Designing a helical minibinder against a ComGF family protein

The target is a ComGF family competence protein from Paenalkalicoccus suaedae, or possibly one domain of it. Its site is a face of beta strands, bordered by loops, where small polar side chains lie among hydrophobic ones.

Target sequence: MLFIPLTLALLSTYSKATSNQVTTHQESVLFIDQLEKEVRESDTYVLRPREIEMTKNGQRIRYQLYQSRIRRQVNQAGHEIVLQNVDSIAYSLHPKGITIFIQSGTYSASYLLLTKVYFDS

Starting binder, 91 residues: DPELTAEERAMIDEIFEYINMINLVADDLDSDEAIEYWQEVQDMTLKAMEEAKGNANAYNRLKELLRFVEDTLKQLKKMKKKKKKKKKKNQ

Computed backbone of the complex, before any changes:
Amino acid sequence: MLFIPLTLALLSTYSKATSNQVTTHQESVLFIDQLEKEVRESDTYVLRPREIEMTKNGQRIRYQLYQSRIRRQVNQAGHEIVLQNVDSIAYSLHPKGITIFIQSGTYSASYLLLTKVYFDS
Amino acid sequence: DPELTAEERAMIDEIFEYINMINLVADDLDSDEAIEYWQEVQDMTLKAMEEAKGNANAYNRLKELLRFVEDTLKQLKKMKKKKKKKKKKNQ
Repeated sequence: MLFIPLTLALLSTYSKATSNQVTTHQESVLFIDQLEKEVRESDTYVLRPREIEMTKNGQRIRYQLYQSRIRRQVNQAGHEIVLQNVDSIAYSLHPKGITIFIQSGTYSASYLLLTKVYFDS
Repeated sequence: DPELTAEERAMIDEIFEYINMINLVADDLDSDEAIEYWQEVQDMTLKAMEEAKGNANAYNRLKELLRFVEDTLKQLKKMKKKKKKKKKKNQ
């Protein structure tokens, strides 16, 4: 009899790690897509430590890192969780918008969030 | 999440807090100031990577952060070459 128990343990560990990484990637992409759409629809936005705040049709919308989750609020009210298990988030300037860096466990990714129309001239 | 020591977590948190401070004052920075602050982030990240060599999780998190920081520096230097930033008003 071959060492089936060890092989199954290795496959189980590998499967868990791969599944968690894919789920985190998919959730992050959905979050970035939602955020980008709202920023593009907003009149203005402001970056603050661990948050982005937008003004849209007289409403103040903010996405903030709160207790390891990204929470969306409108006029400082509400508790819509748009991304879970976030260890850290960072922003940097890009010619076409904002680069957003996210870390969640072993998952890390950068996303370019387009905030203006790019034209020649 | 595999183990991060309290020291490794503190080093990573310190780097992110520094980045948050840069973002808070970004509108008041000219191109040279922004590049200088992000070079400090790069130095902090490289130092933290040396301390984290014994922990693959910590090291890999810092390596990915370093890629983000290096790309940020590249974009800032490109912006400096192409056009003046809002710092025109401080001249």

The binder's first helix lies along target residues S88 to Y91 and reaches the loop at P49. Its third helix runs from target D87 and Q103, across F101 and S92, to the loop at P95. All structures and binding effects here are computed, and none has been tested experimentally. Each design changes the binder and is compared with the reference, the best design so far, initially the starting sequence.

With F16Q/L65F, predicted affinity falls sharply. Binder F16, in the first helix, had covered target S88, I89, A90, F101 and Q103, while L65, in the third, lay against F101. The model cannot place the variant reliably. Lost aromatic surface or crowding near target F101 could be responsible.

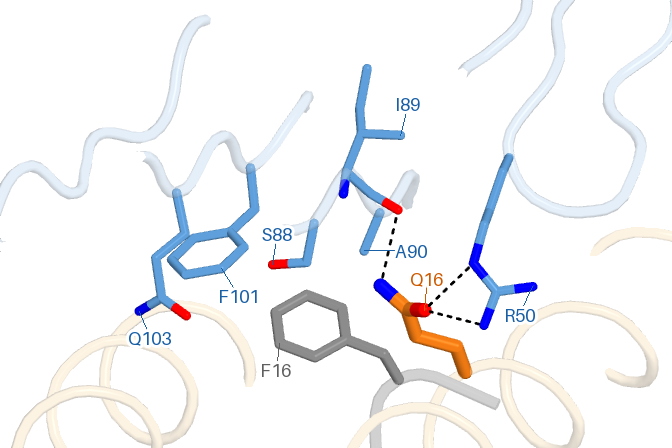
F16Q near target S88, A90 and F101, with the old side chain gray, the new one orange and target residues blue. Only one of the repeated predictions is pictured each time, with dashes for its possible hydrogen bonds; a bond that most other predictions lack is treated as absent in the text.

I12E/F68M is predicted to be strongly deleterious. Binder I12 only grazed target Q103, but F68, in the third helix, spanned A90, S92, T99 and F101. No dependable binding geometry emerges, perhaps because flexible methionine replaces a flat ring poorly, although the new charge may also matter.

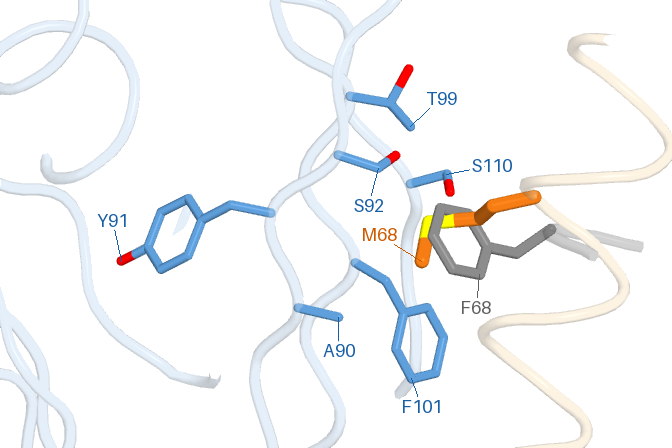
F68M near target A90, S92, T99 and F101.

L24E/Q75N increases predicted affinity. Binder E24 retains the leucine's contact with target P49, the shorter N75 stays against H94 and P95, and binder M79 gains contact with L93. The third helix may settle more closely against that loop, but neither change can be credited alone. Both carry forward in the new reference.

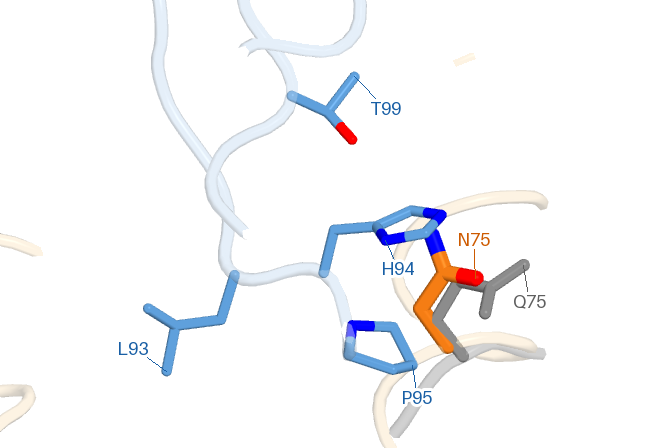
Q75N near target L93, H94 and P95.

I19W/T72Q is predicted to bind much more weakly. Binder I19 had rested on target A90, and T72 had hydrogen bonded to S92. Both replacements are larger and may not fit against the strand, though no trustworthy complex is available to show this.

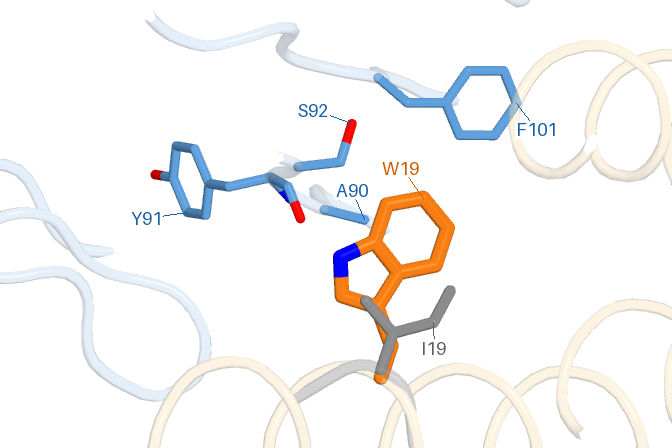
I19W, overlaid on the earlier pose, near target A90, Y91 and S92.

For L65M/N75Y, predicted affinity decreases greatly. Binder M65 still touches target F101, and Y75 adds L93 to its loop contacts. However, binder R61 loses its salt bridge to target D87 and its backbone hydrogen bond with Q103. Added bulk may shift the helix at the expense of its other end.

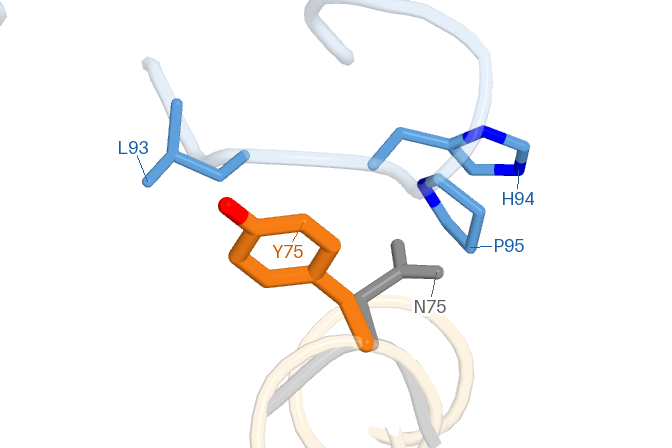
N75Y near target L93, H94 and P95, with the old binder overlaid on the new pose.

N20G/E64A is predicted to be beneficial. Binder G20 now only brushes target P49, and A64 keeps F101 while giving up S108. Contact alone does not explain the gain. Trimming polar side chains may lower the cost of shedding water on binding, and alanine suits a helix. This design becomes the reference, with both changes retained.

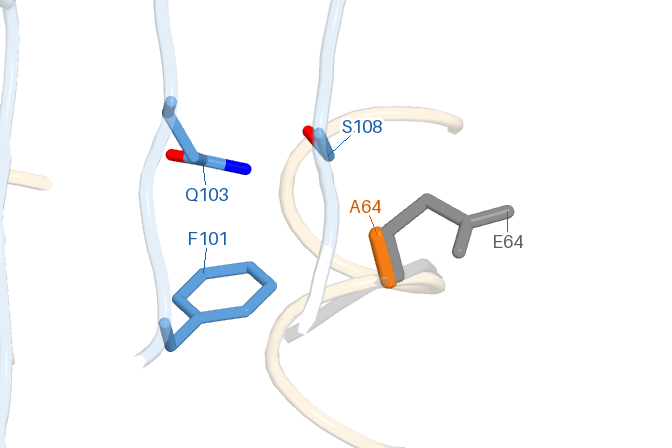
E64A near target F101, Q103 and S108.

Predicted affinity falls steeply with F16Q/N75F. Binder Q16 hydrogen bonds to target S88 but no longer reaches I89, A90 or F101, suggesting that a polar bond cannot replace the ring's coverage. Binder F75 keeps the asparagine's partners, while M79 parts from target L93 and E24 from P49.

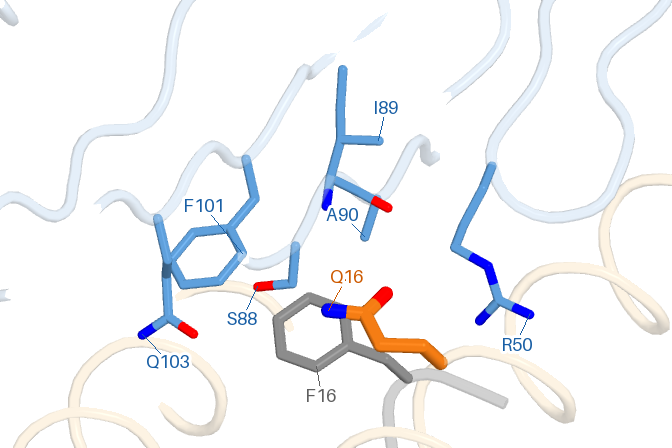
F16Q near target S88, I89, A90 and F101.

R61H/M79Y causes a large decrease in predicted affinity. Binder H61 hydrogen bonds to target Q103, S108 and the G105 backbone, but lacks arginine's salt bridge to D87. Binder Y79 touches only P95, whereas methionine also reached L93 and H94. Either end of the helix could account for the loss.

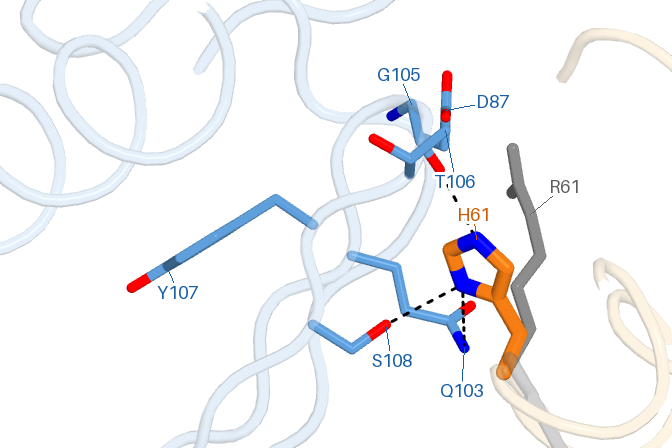
R61H near target D87, Q103, G105 and S108.

E17L/M79L is predicted to be neutral. Binder E17, which formed a salt bridge with target R50 at the start, makes only marginal contact in the reference, so leucine probably forfeits little by making none. Binder L79 loses target H94 but keeps L93 and P95, apparently enough for an aliphatic side chain here. The reference stands.

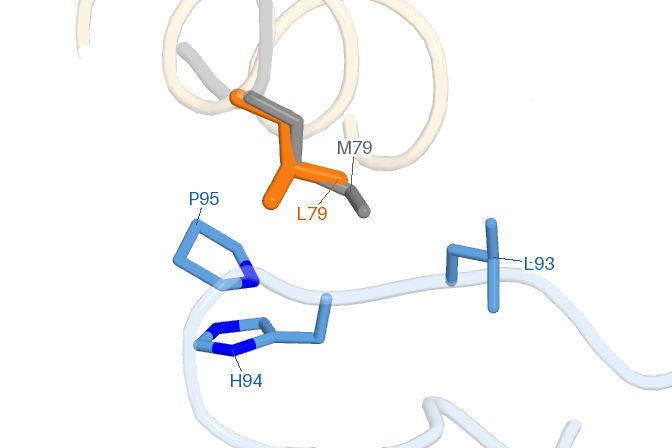
M79L near target L93, H94 and P95.

F16L/F68Y is predicted to bind far more weakly. Binder L16 retains only target S88, so hydrophobicity without the ring's reach seems insufficient. Binder Y68 adds hydrogen bonds to the S92 side chain and the backbone of A90, S92 and T99, yet the pair still fares poorly.

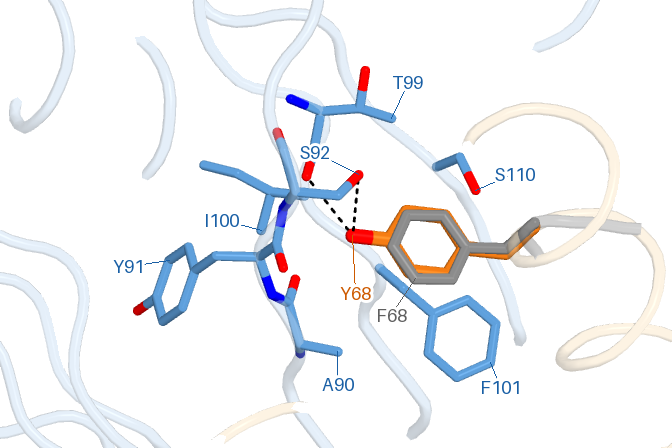
F68Y near target A90, S92, T99 and F101, with the old binder overlaid on the new pose.

With E17D/N75D, predicted affinity is essentially unchanged. Binder D17 forms a salt bridge with target R50, binder D13 gains a backbone hydrogen bond with the same residue, and D75 preserves contact with H94 and P95. Water may compete for these polar interactions, offsetting their value. Neither change is kept.

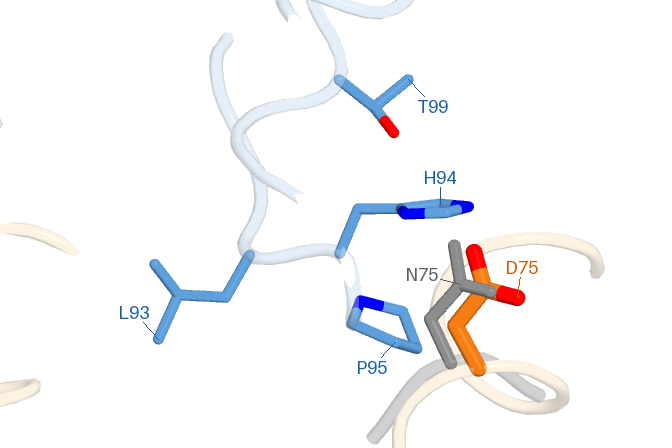
N75D near target H94 and P95.

E24D/K82Y also leaves predicted affinity about level. Binder D24 meets target P49 as glutamate did, and Y82 only skims D120, where lysine had no stable partner. The interface is little altered, and the reference remains.

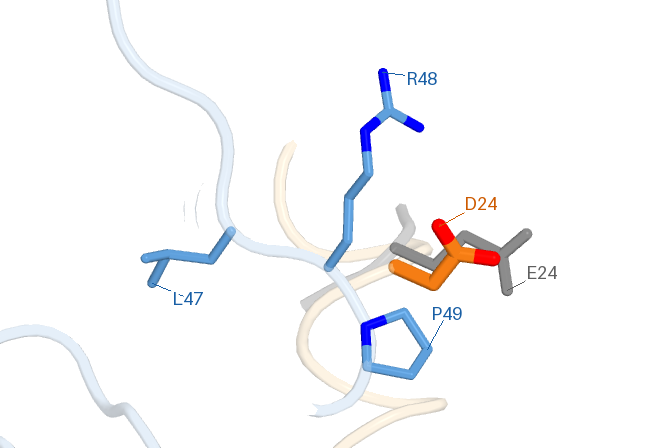
E24D near target L47, R48 and P49.

F16R/R61Q lowers predicted affinity drastically. Binder R16 keeps only S88 of the ring's target partners and brings positive charge close to R50. Binder Q61 still touches target Q103 but loses the salt bridge and hydrogen bonds. Repulsion probably compounds these losses.

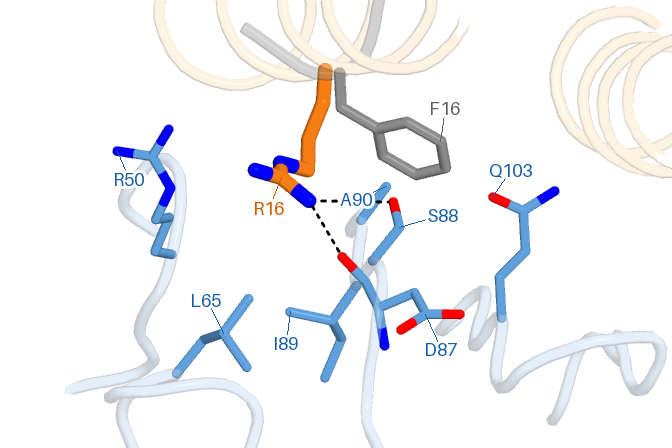
F16R near target R50, S88, I89 and A90.

For F68Y/N75D, the predicted effect is strongly deleterious. Binder Y68 hydrogen bonds to target S92 and T99 but leaves A90, and binder T72 loses S92 altogether. Binder D75 hydrogen bonds to target H94 and leaves P95. Since N75D was tolerated in another pairing, the likelier cause is the tyrosine hydroxyl disturbing a close fit.

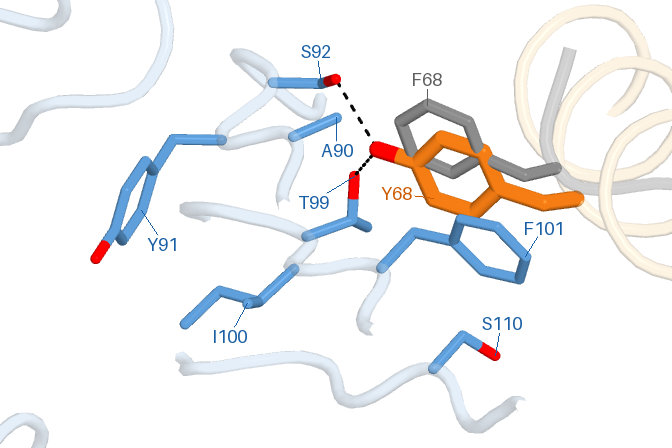
F68Y near target A90, S92, T99 and F101.

E24K/F68L brings a steep fall in predicted affinity. It reverses the binder's charge beside target P49, near R50, and removes the ring over the strands. The model finds no convincing arrangement, so the two effects cannot be separated.

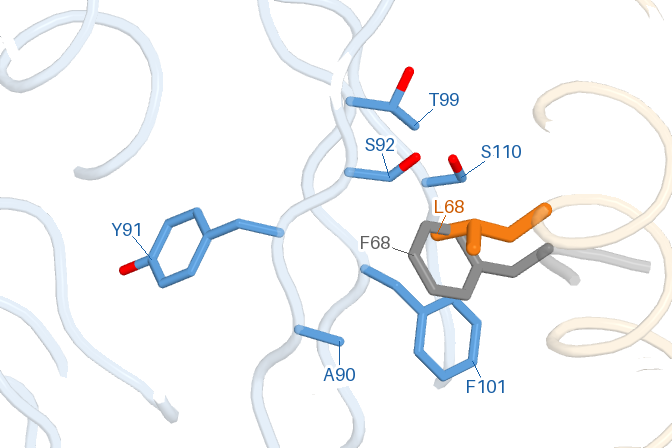
F68L near target A90, S92, T99 and F101.

N23E/F68N is predicted to bind much more weakly. Binder N23 had touched target L47 and Y91 and hydrogen bonded to the Y91 backbone. Glutamate cannot donate a hydrogen bond as an amide can, and asparagine offers little of the nonpolar surface of binder F68. Both explanations are tentative because the variant's placement is uncertain.

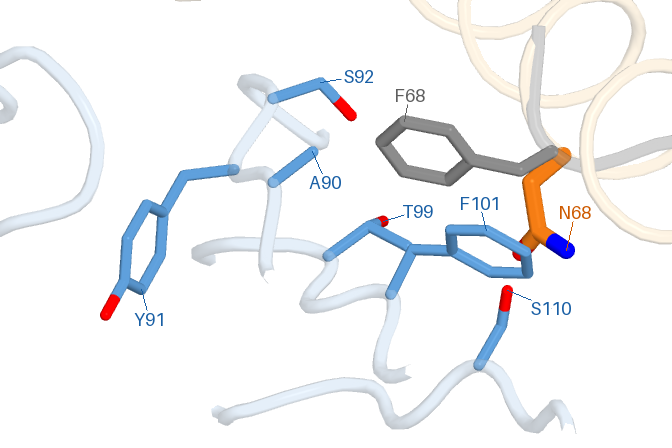
F68N, overlaid on the earlier pose, near target A90, S92, T99 and F101.

Predicted affinity decreases with A64L/L65V. Both binder positions still touch target F101, and L64 also reaches S108, so the contacts give no clear explanation. Leucine may crowd the surface, or valine, which is less favorable in helices, may weaken the local structure.

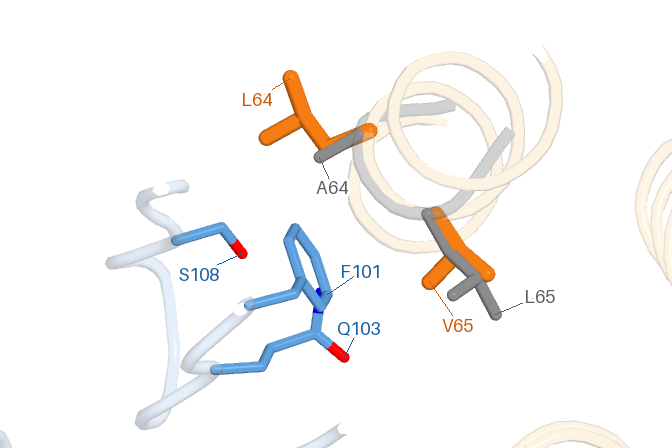
A64L/L65V near target F101, Q103 and S108.

F68L/K82W is predicted to be deleterious. Binder L68 retains target T99 and F101 but loses A90 and S92, while W82, like the lysine, has no lasting target contact. The smaller footprint at binder position 68 is the probable cause. The decrease is milder than with E24K/F68L, which suggests that the lysine added to that earlier loss.

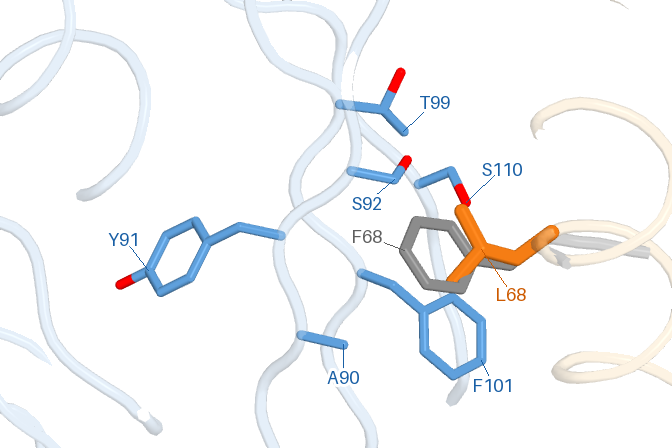
F68L near target A90, S92, T99 and F101.

With I12V/I19Q, predicted affinity falls sharply. Neither new side chain holds a target contact, and the binder shifts. Binder F16 loses target I89 and A90, and N23 loses L47. The isoleucine that lay on A90 may have helped seat the whole first helix, although I12V could contribute.

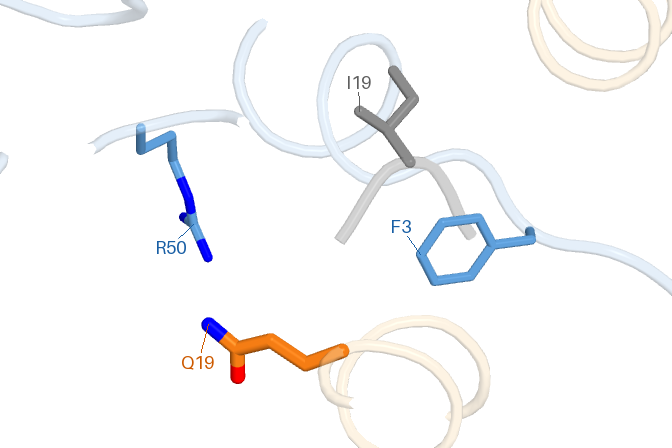
I19Q with target F3 and R50, with the old binder overlaid on the new pose.

The best design overall is N20G/L24E/E64A/Q75N. It is predicted to bind more tightly than the starting binder, and its interface is modeled with confidence.

Final sequence: DPELTAEERAMIDEIFEYIGMINEVADDLDSDEAIEYWQEVQDMTLKAMEEAKGNANAYNRLKALLRFVEDTLKNLKKMKKKKKKKKKKNQ

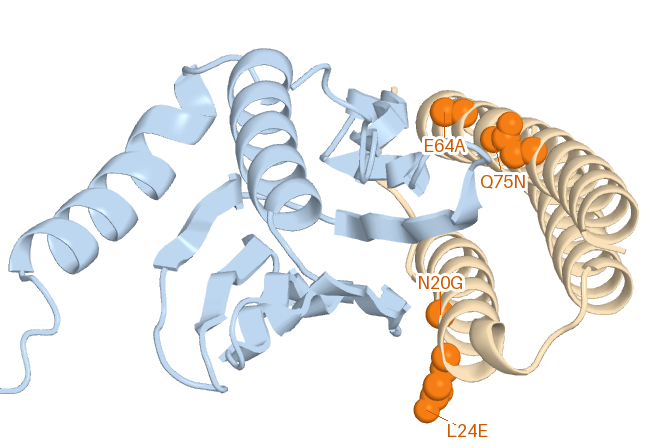
The final complex, with the target pale blue, the binder pale orange and side chains that differ from the start as orange spheres.

The predictions favor a binder that covers the target's strands around A90 and F101 with phenylalanines at positions 16 and 68, supported by aliphatic I19 and L65. Every design that replaces either ring has lower predicted affinity, even when it gains hydrogen bonds. The favored polar partners are binder N23 for the target Y91 backbone, T72 for S92, and R61 for D87 and the loop at G105. Because changes came in pairs, these individual assignments remain inferences.

Around this center, the models favor small side chains at binder positions 20 and 64, an acidic one at 24, a short polar one at 75, and methionine or leucine at 79 against target L93 and P95. Positions 17 and 82 appear to offer little. The predictions argue against extra bulk at 19 and 72, aromatic rings at 75 and 79, positive charge near target R50, and trading broad nonpolar contact for additional hydrogen bonds.